Mutations of a minibinder against a C-type lectin domain-containing protein

The target, from Pleurodeles waltl, has the sequence: MEGLKGYLCKDLNESICVMCPYNWMVFREGCYFISEELKSWTSSEEYCVSRQSHLLLIDDEEEMNFIEAKGTSKSFFWIGLQINGSRPEWTWLNGSTLQKDRIPTNIGEAVSSCASYNKKKMYSVKCNDTHKWICEKKAIQFSKRSFDSNQLSKDQF

The 90-residue starting binder is: SNPKYLLVIRFASGNVYETIVPKRESPERIVEIFREAAKKAETSKEVRFLGIVAEQMVPMFGLSDKNAKKIEKILKKALKRAEAEEAKAQ

Backbone model:
Amino acid sequence: MEGLKGYLCKDLNESICVMCPYNWMVFREGCYFISEELKSWTSSEEYCVSRQSHLLLIDDEEEMNFIEAKGTSKSFFWIGLQINGSRPEWTWLNGSTLQKDRIPTNIGEAVSSCASYNKKKMYSVKCNDTHKWICEKKAIQFSKRSFDSNQLSKDQF
Amino acid sequence: SNPKYLLVIRFASGNVYETIVPKRESPERIVEIFREAAKKAETSKEVRFLGIVAEQMVPMFGLSDKNAKKIEKILKKALKRAEAEEAKAQ
């Protein structure tokens, strides 16, 4: 709570202007898409990539609180966490290795290499199972503090 | 179809302006967006922030010089009001 309050107070000292696709949700400097359909893990990631995004990478508790506030508790959602082929290590799509205290709960089969999310917990499931999914990407920012304002393009809309 | 975007401006004061913007939005609506957003800005710093946003949005939506000047007039008026209020508070 104290860390969250300090973070929120810091954000109130600076104006921001962001843009996300219409049916996407805004949180901090990010855009989030929560599917209504079901797909395999691979098909879900392909959908996110086609929208210049990626499956959700969970950063912190505030992000999980935001996701829970969107009524996600009744469903399982693919996230951008998988076992990387020849190694038994959970790896985020950005290459980060999962910390040992956050290893997905294995339900059933010994070879379950994709992660699903529900109620702030992660589950190890078969990648061919069908789940809803969450895409994430950086929002377009209109400010001097945008670190990439020169790369704004029609494709980001 | 015309893609749509959610535009969100969160001012340092905590005020929020949100609207939906089609990719091919009319110049008149873009001007009105700044008129509406200026009403939510409380300080001269926040009005100057809208100026920065306008400098990026005007070319993005291909606004004419005429419409860019309308936005400038809106923001200059809002800036004068905010500066006057700040001077009284000293």

The site centres on the target's strand from Ile16 to Pro21, its flanking loops, and Phe142 and Phe157. The binder's first strand pairs with this stretch through backbone hydrogen bonds, while its second helix covers the target's Cys17 and Phe142. All structures and binding outcomes here are computed predictions, not measurements. Each candidate carries mutations in the binder and is compared with the reference, the best design so far.

1. Changing phenylalanine 11 to asparagine and lysine 45 to serine ranks far worse. The original residues, in the first strand and second helix, only graze the target's Ser15 and Asn13, respectively. The candidate has no reliable placement, which such slight contacts do not explain.

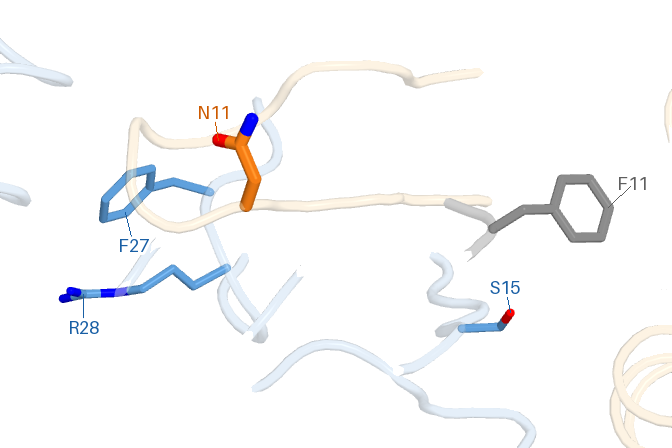
Phenylalanine 11 to asparagine, overlaid on the reference pose near target Ser15, with the old side chain gray, the new orange and target residues blue. Each close-up shows one of several predicted models, with close polar atoms joined by dashes; the text goes by what most predictions agree on, which may be fewer bonds.

2. With lysine 45 to tyrosine and glutamate 46 to lysine, the design ranks far worse. These helix positions only brush the target's Asn13 and Ser15 in the reference. No dependable complex emerges; altered charge along the helix is one possible cause.

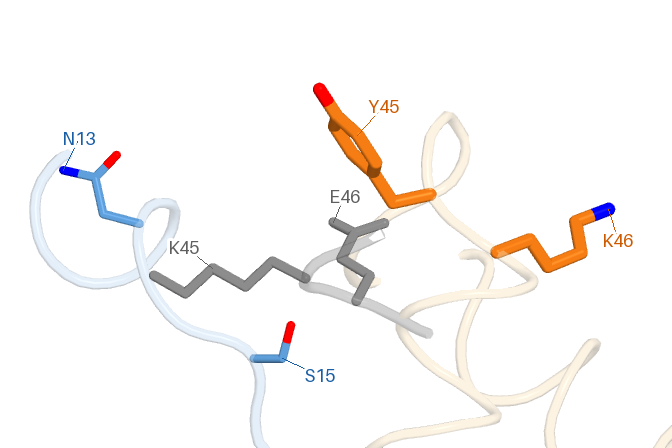
Lysine 45 to tyrosine and glutamate 46 to lysine, overlaid on the reference pose near target Asn13 and Ser15.

3. A candidate combining arginine 10 to leucine and glycine 14 to tyrosine ranks far worse. The binder's Arg10 pairs with and rests against the target's Ile16, whereas Gly14, in the second strand, has no lasting contact. The new pose is uncertain, perhaps because replacing glycine strains the nearby turn.

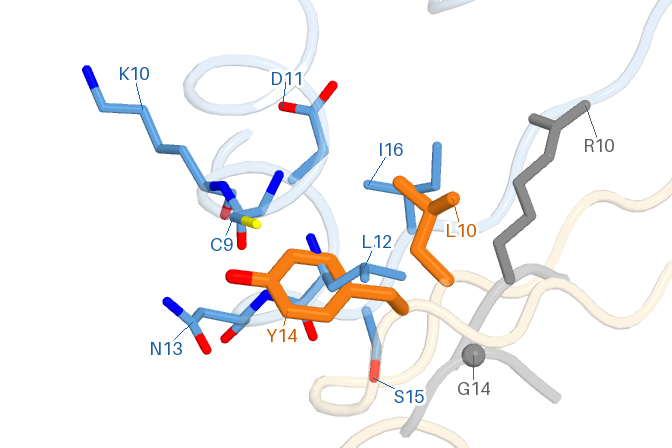
Arginine 10 to leucine and glycine 14 to tyrosine, overlaid on the reference pose near target Leu12, Asn13 and Ile16.

4. Leucine 6 to methionine, with lysine 23 to glutamine, ranks about the same, so the reference stays. The backbone bond from position 6 to the target's Cys20 survives, and loop position 23 has no persistent contact in either form.

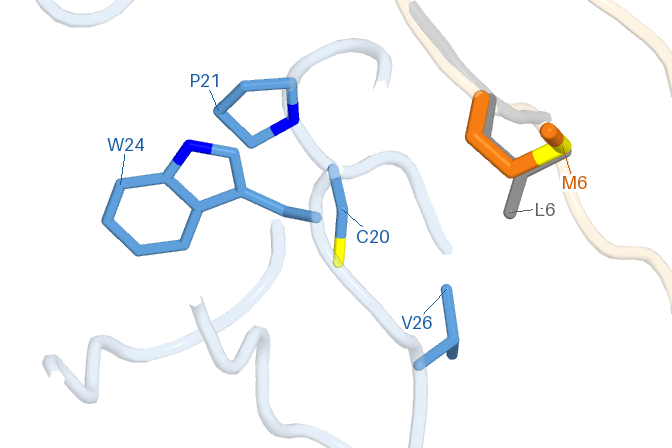
Leucine 6 to methionine beside target Cys20, Trp24 and Val26.

5. The pairing of leucine 7 to valine and phenylalanine 11 to methionine ranks worse. The binder's Leu7 lies against the target's Cys17 and Met19, while Phe11 skims Ser15. Shorter valine may cover that hydrophobic patch poorly, but the new pose is too uncertain to tell.

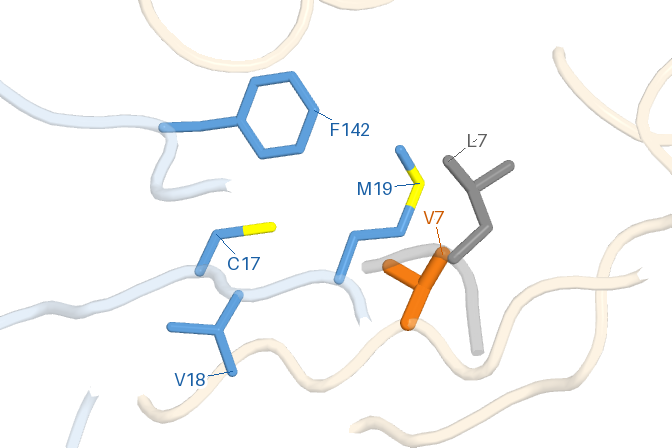
Leucine 7 to valine near target Cys17 and Met19.

6. Isoleucine 20 to valine with isoleucine 52 to aspartate ranks better and becomes the reference. In the second strand, Val20 keeps the contact with the target's Tyr22. In the helix, Asp52 gives up isoleucine's contact with the target's Lys144 and only grazes Ser143, whose backbone gains a hydrogen bond from the binder's Gln56. That bond may account for the gain, though neither mutation is isolated.

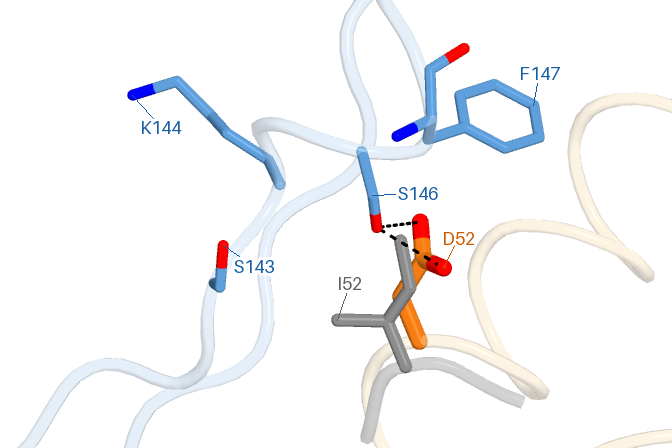
Isoleucine 52 to aspartate near target Ser143 and Lys144.

7. Mutating leucine 7 to tyrosine and phenylalanine 49 to valine ranks far worse. In the reference, Leu7 meets the target's Met19, and the helix residue Phe49 spans its Ser15, Ile16 and Cys17. The candidate docks unreliably, plausibly because tyrosine crowds one patch while valine uncovers the other.

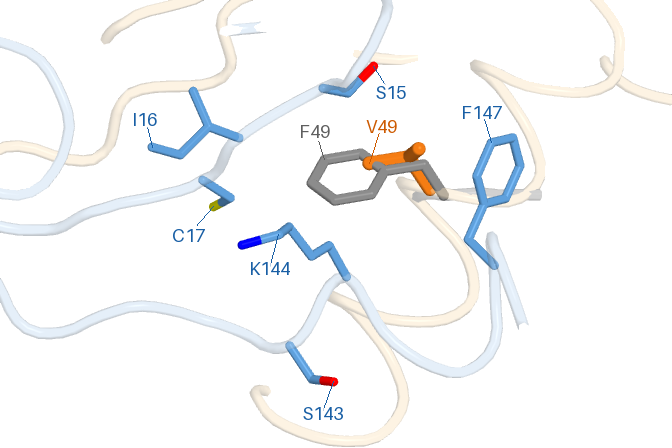
Phenylalanine 49 to valine, overlaid on the reference pose near target Ser15, Ile16 and Cys17.

8. Together, leucine 6 to valine and phenylalanine 61 to tyrosine rank better, and both are carried forward. Val6 retains the backbone bond to the target's Cys20 and adds contact with Tyr22. Helix position 61, previously without a stable partner, now meets the target's Phe157. Valine's preference for strands and the aromatic contact could both help.

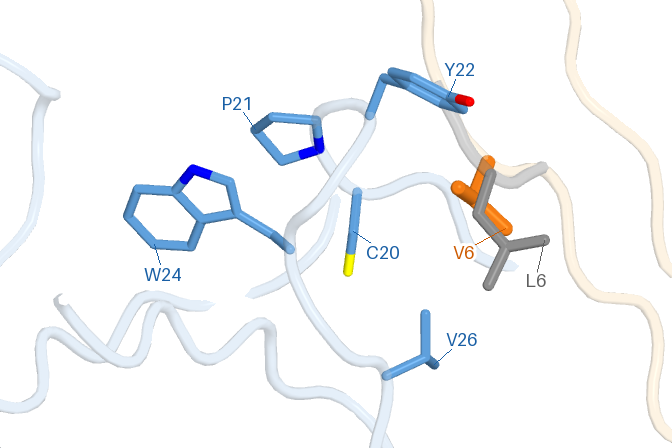
Leucine 6 to valine near target Cys20 and Tyr22.

9. Valine 20 to isoleucine, a reversion, with methionine 57 to tryptophan ranks better and gives the new reference. Position 20 still touches the target's Tyr22, although Val6 no longer does. Where methionine reached only the target's Phe142, Trp57 also reaches Met19, suggesting that its broad ring bridges these hydrophobic side chains.

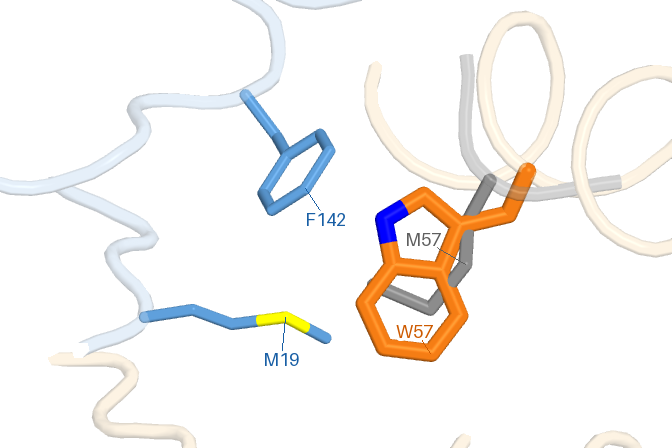
Methionine 57 to tryptophan beside target Met19 and Phe142.

10. The candidate with lysine 4 to arginine and methionine 60 to arginine ranks far worse. Arg4 preserves the backbone bond and packing with the target's Tyr22. Arg60, however, leaves the target's Phe142 and Phe157 for Leu152, and the binder's Ala12 loses the target's Asn13. A charged group probably suits that aromatic pair poorly.

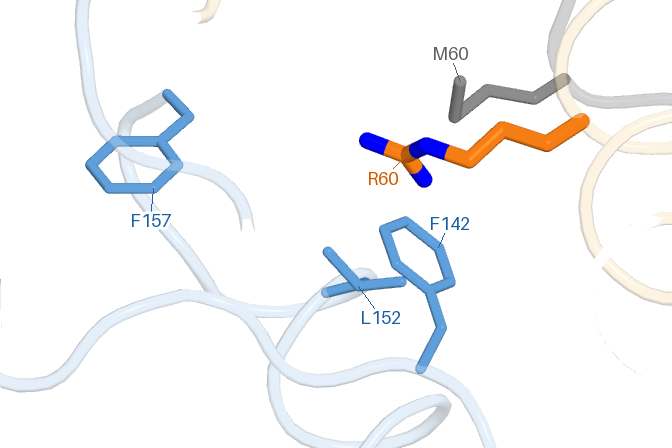
Methionine 60 to arginine among target Phe142, Leu152 and Phe157.

11. Alanine 12 to glycine plus methionine 60 to phenylalanine ranks worse. In the loop, Gly12 keeps the hydrogen bond to the target's Ser15 but loses Asn13 and Glu14. Phe60 holds the target's Phe142 without Phe157, so a rigid ring may fit between them less well than flexible methionine.

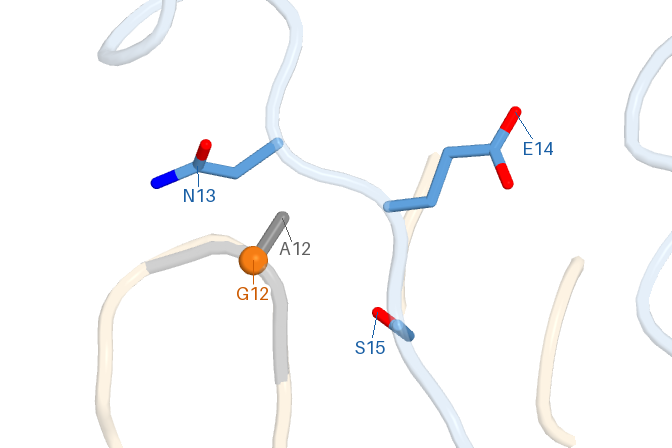
Alanine 12 to glycine near target Asn13, Glu14 and Ser15, with the reference binder overlaid on the new pose.

12. Introducing phenylalanine 49 to leucine and aspartate 52 to arginine ranks worse. Leu49 retains the target's Ser15 but loses Ile16, Cys17 and Ser143, while Arg52 merely skims its Ser143, Arg145 and Phe147. The binder shifts: its Arg48 gains the target's Phe147, but its Tyr5, Lys23 and Met60 all leave Phe157. The exchange appears to sacrifice useful hydrophobic coverage.

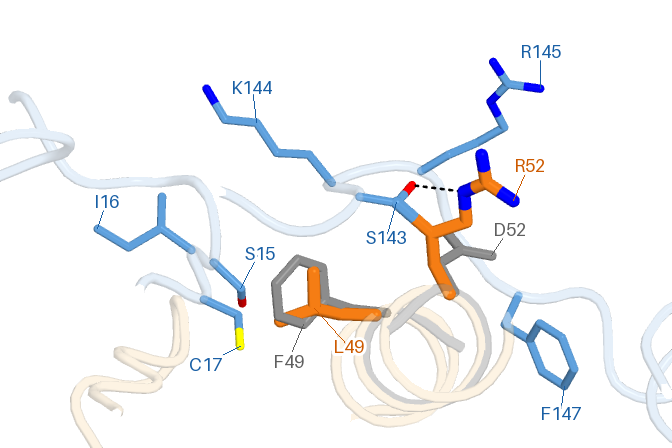
Phenylalanine 49 to leucine and aspartate 52 to arginine near target Cys17, Ser143 and Phe147, with the reference binder overlaid on the new pose.

13. Lysine 4 to tyrosine alongside isoleucine 9 to tyrosine ranks far worse. The original strand residues lie against the target's Tyr22 and Cys17, respectively. No trustworthy pose remains, possibly because the added bulk obstructs strand pairing.

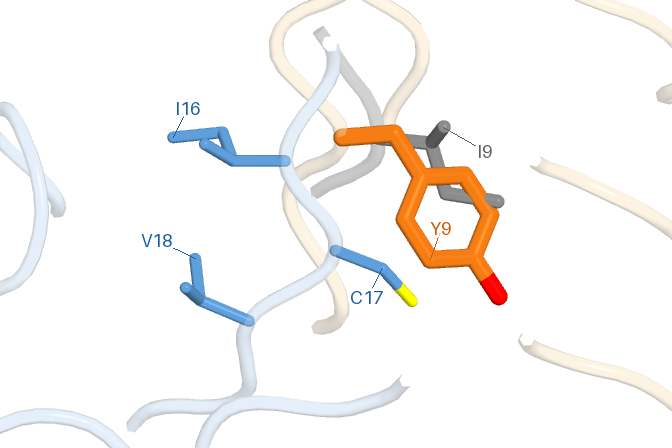
Isoleucine 9 to tyrosine, overlaid on the reference pose near target Ile16, Cys17 and Val18.

14. With isoleucine 20 to alanine and tyrosine 61 to histidine, the candidate ranks far worse. Ala20 still meets the target's Tyr22, but His61 loses tyrosine's now light contacts with Met19 and Phe157. The binder's Pro3 replaces Lys4 against Tyr22, its Val6 settles against Cys20, and its Lys23 and Met60 lose Phe157. Smaller side chains may support this end of the interface less well.

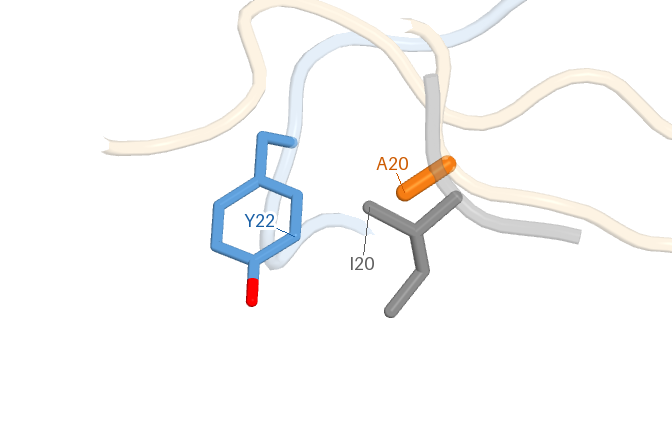
Isoleucine 20 to alanine beside target Tyr22.

15. Tyrosine 5 to isoleucine with alanine 12 to tyrosine ranks far worse. The binder's Tyr5 covers the target's Met19, Cys20 and Phe157, and Ala12 nestles against its Asn13 to Ser15 loop. The candidate cannot be placed reliably; lost aromatic coverage or crowding at the loop could be responsible.

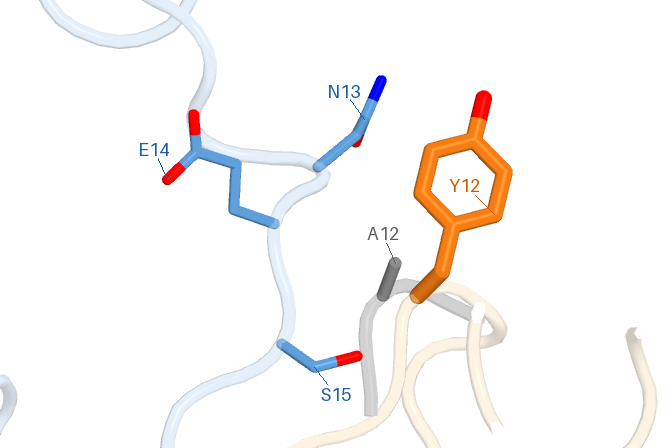
Alanine 12 to tyrosine, overlaid on the reference pose near target Asn13, Glu14 and Ser15.

16. The combination of valine 6 to alanine and arginine 10 to lysine ranks far worse. Both backbone pairings, with the target's Cys20 and Ile16, persist, and Lys10 still rests against Ile16. The contacts therefore leave the drop unexplained, although alanine generally favors strands less than valine.

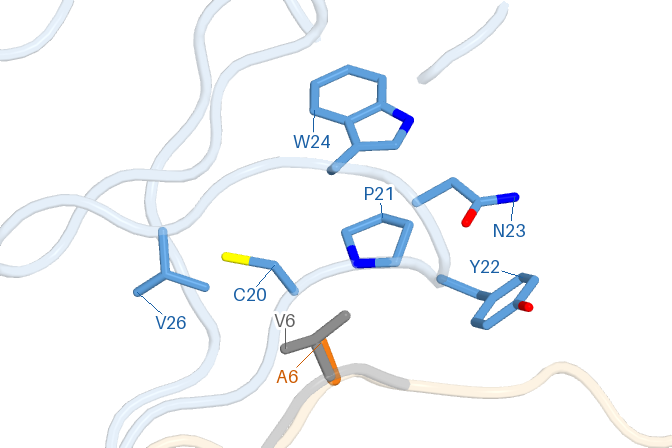
Valine 6 to alanine near target Cys20, Tyr22 and Val26.

17. Isoleucine 9 to methionine with alanine 12 to glycine ranks level with the reference, which is retained. Met9 maintains contact with the target's Cys17. Gly12 again keeps the bond to its Ser15 while losing Asn13 and Glu14, and the binder's Tyr5 loses the target's Phe157. Glycine's apparent tolerance here suggests that Phe60 caused the decline in candidate 11, unless Met9 compensates.

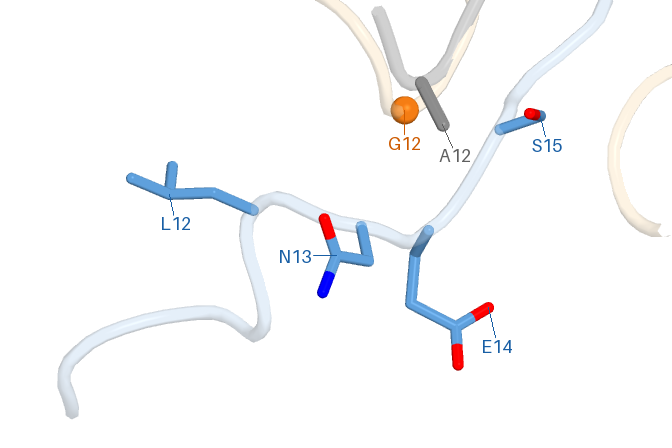
Alanine 12 to glycine beside target Asn13, Glu14 and Ser15.

18. Lysine 4 to tryptophan with tyrosine 61 to arginine ranks far worse. Trp4 keeps the bond and packing with the target's Tyr22, which Val6 also reaches. Arg61 finds no stable partner, while the binder's Trp57 loses the target's Met19 and Phe142, and Met60 loses Phe157. Tyr61 may thus support neighbouring helix contacts, though the mutations are not separated.

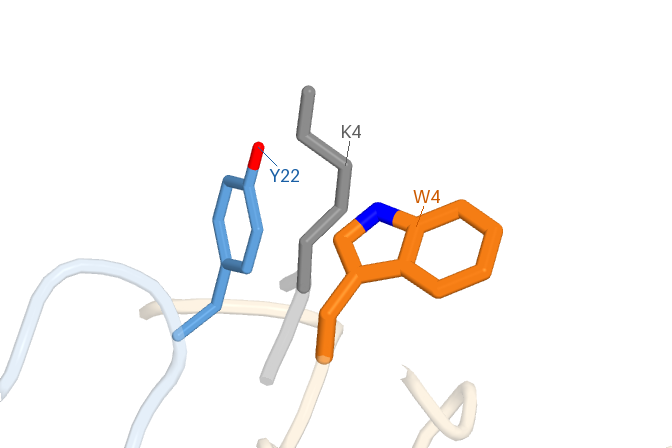
Lysine 4 to tryptophan beside target Tyr22.

The best design is candidate 9, which ranks far better than the start and has a confidently predicted interface. It carries leucine 6 to valine, isoleucine 52 to aspartate, methionine 57 to tryptophan and phenylalanine 61 to tyrosine: SNPKYVLVIRFASGNVYETIVPKRESPERIVEIFREAAKKAETSKEVRFLGDVAEQWVPMYGLSDKNAKKIEKILKKALKRAEAEEAKAQ

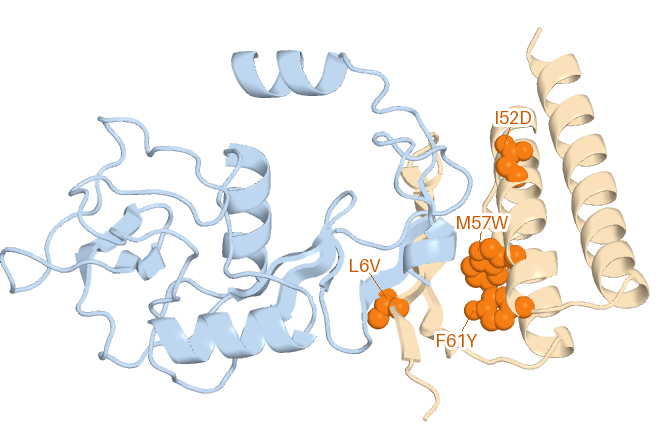
The final complex, with the target pale blue, the binder pale orange and side chains differing from the start as orange spheres.

The predictions favor a binder strand whose positions 4, 6, 8 and 10 pair with the backbone of the target's Tyr22, Cys20, Val18 and Ile16. Between them, the preferred side chains are aromatic Tyr5, aliphatic Leu7, and isoleucine or methionine at 9, covering the target's Met19 and Cys17. Valine suits binder position 6, a small residue suits 12, and isoleucine or valine at 20 meets the target's Tyr22.

On the binder's helix, they favor Phe49 over the target's Ser15 to Cys17, Trp57 across Met19 and Phe142, and flexible Met60 between Phe142 and Phe157. Asp52, Tyr61 and the bond from Gln56 to the target's Ser143 accompany this arrangement.

Because mutations come in pairs, the cautions are inferences. The predictions disfavor shrinking binder position 49, alanine at 6 or 20, tyrosine at 7, 9 or 12, and arginine at 60 or 61. Every candidate replacing the binder's Lys4, Arg10, Phe11 or Lys45 also ranks worse, so these are best left in place.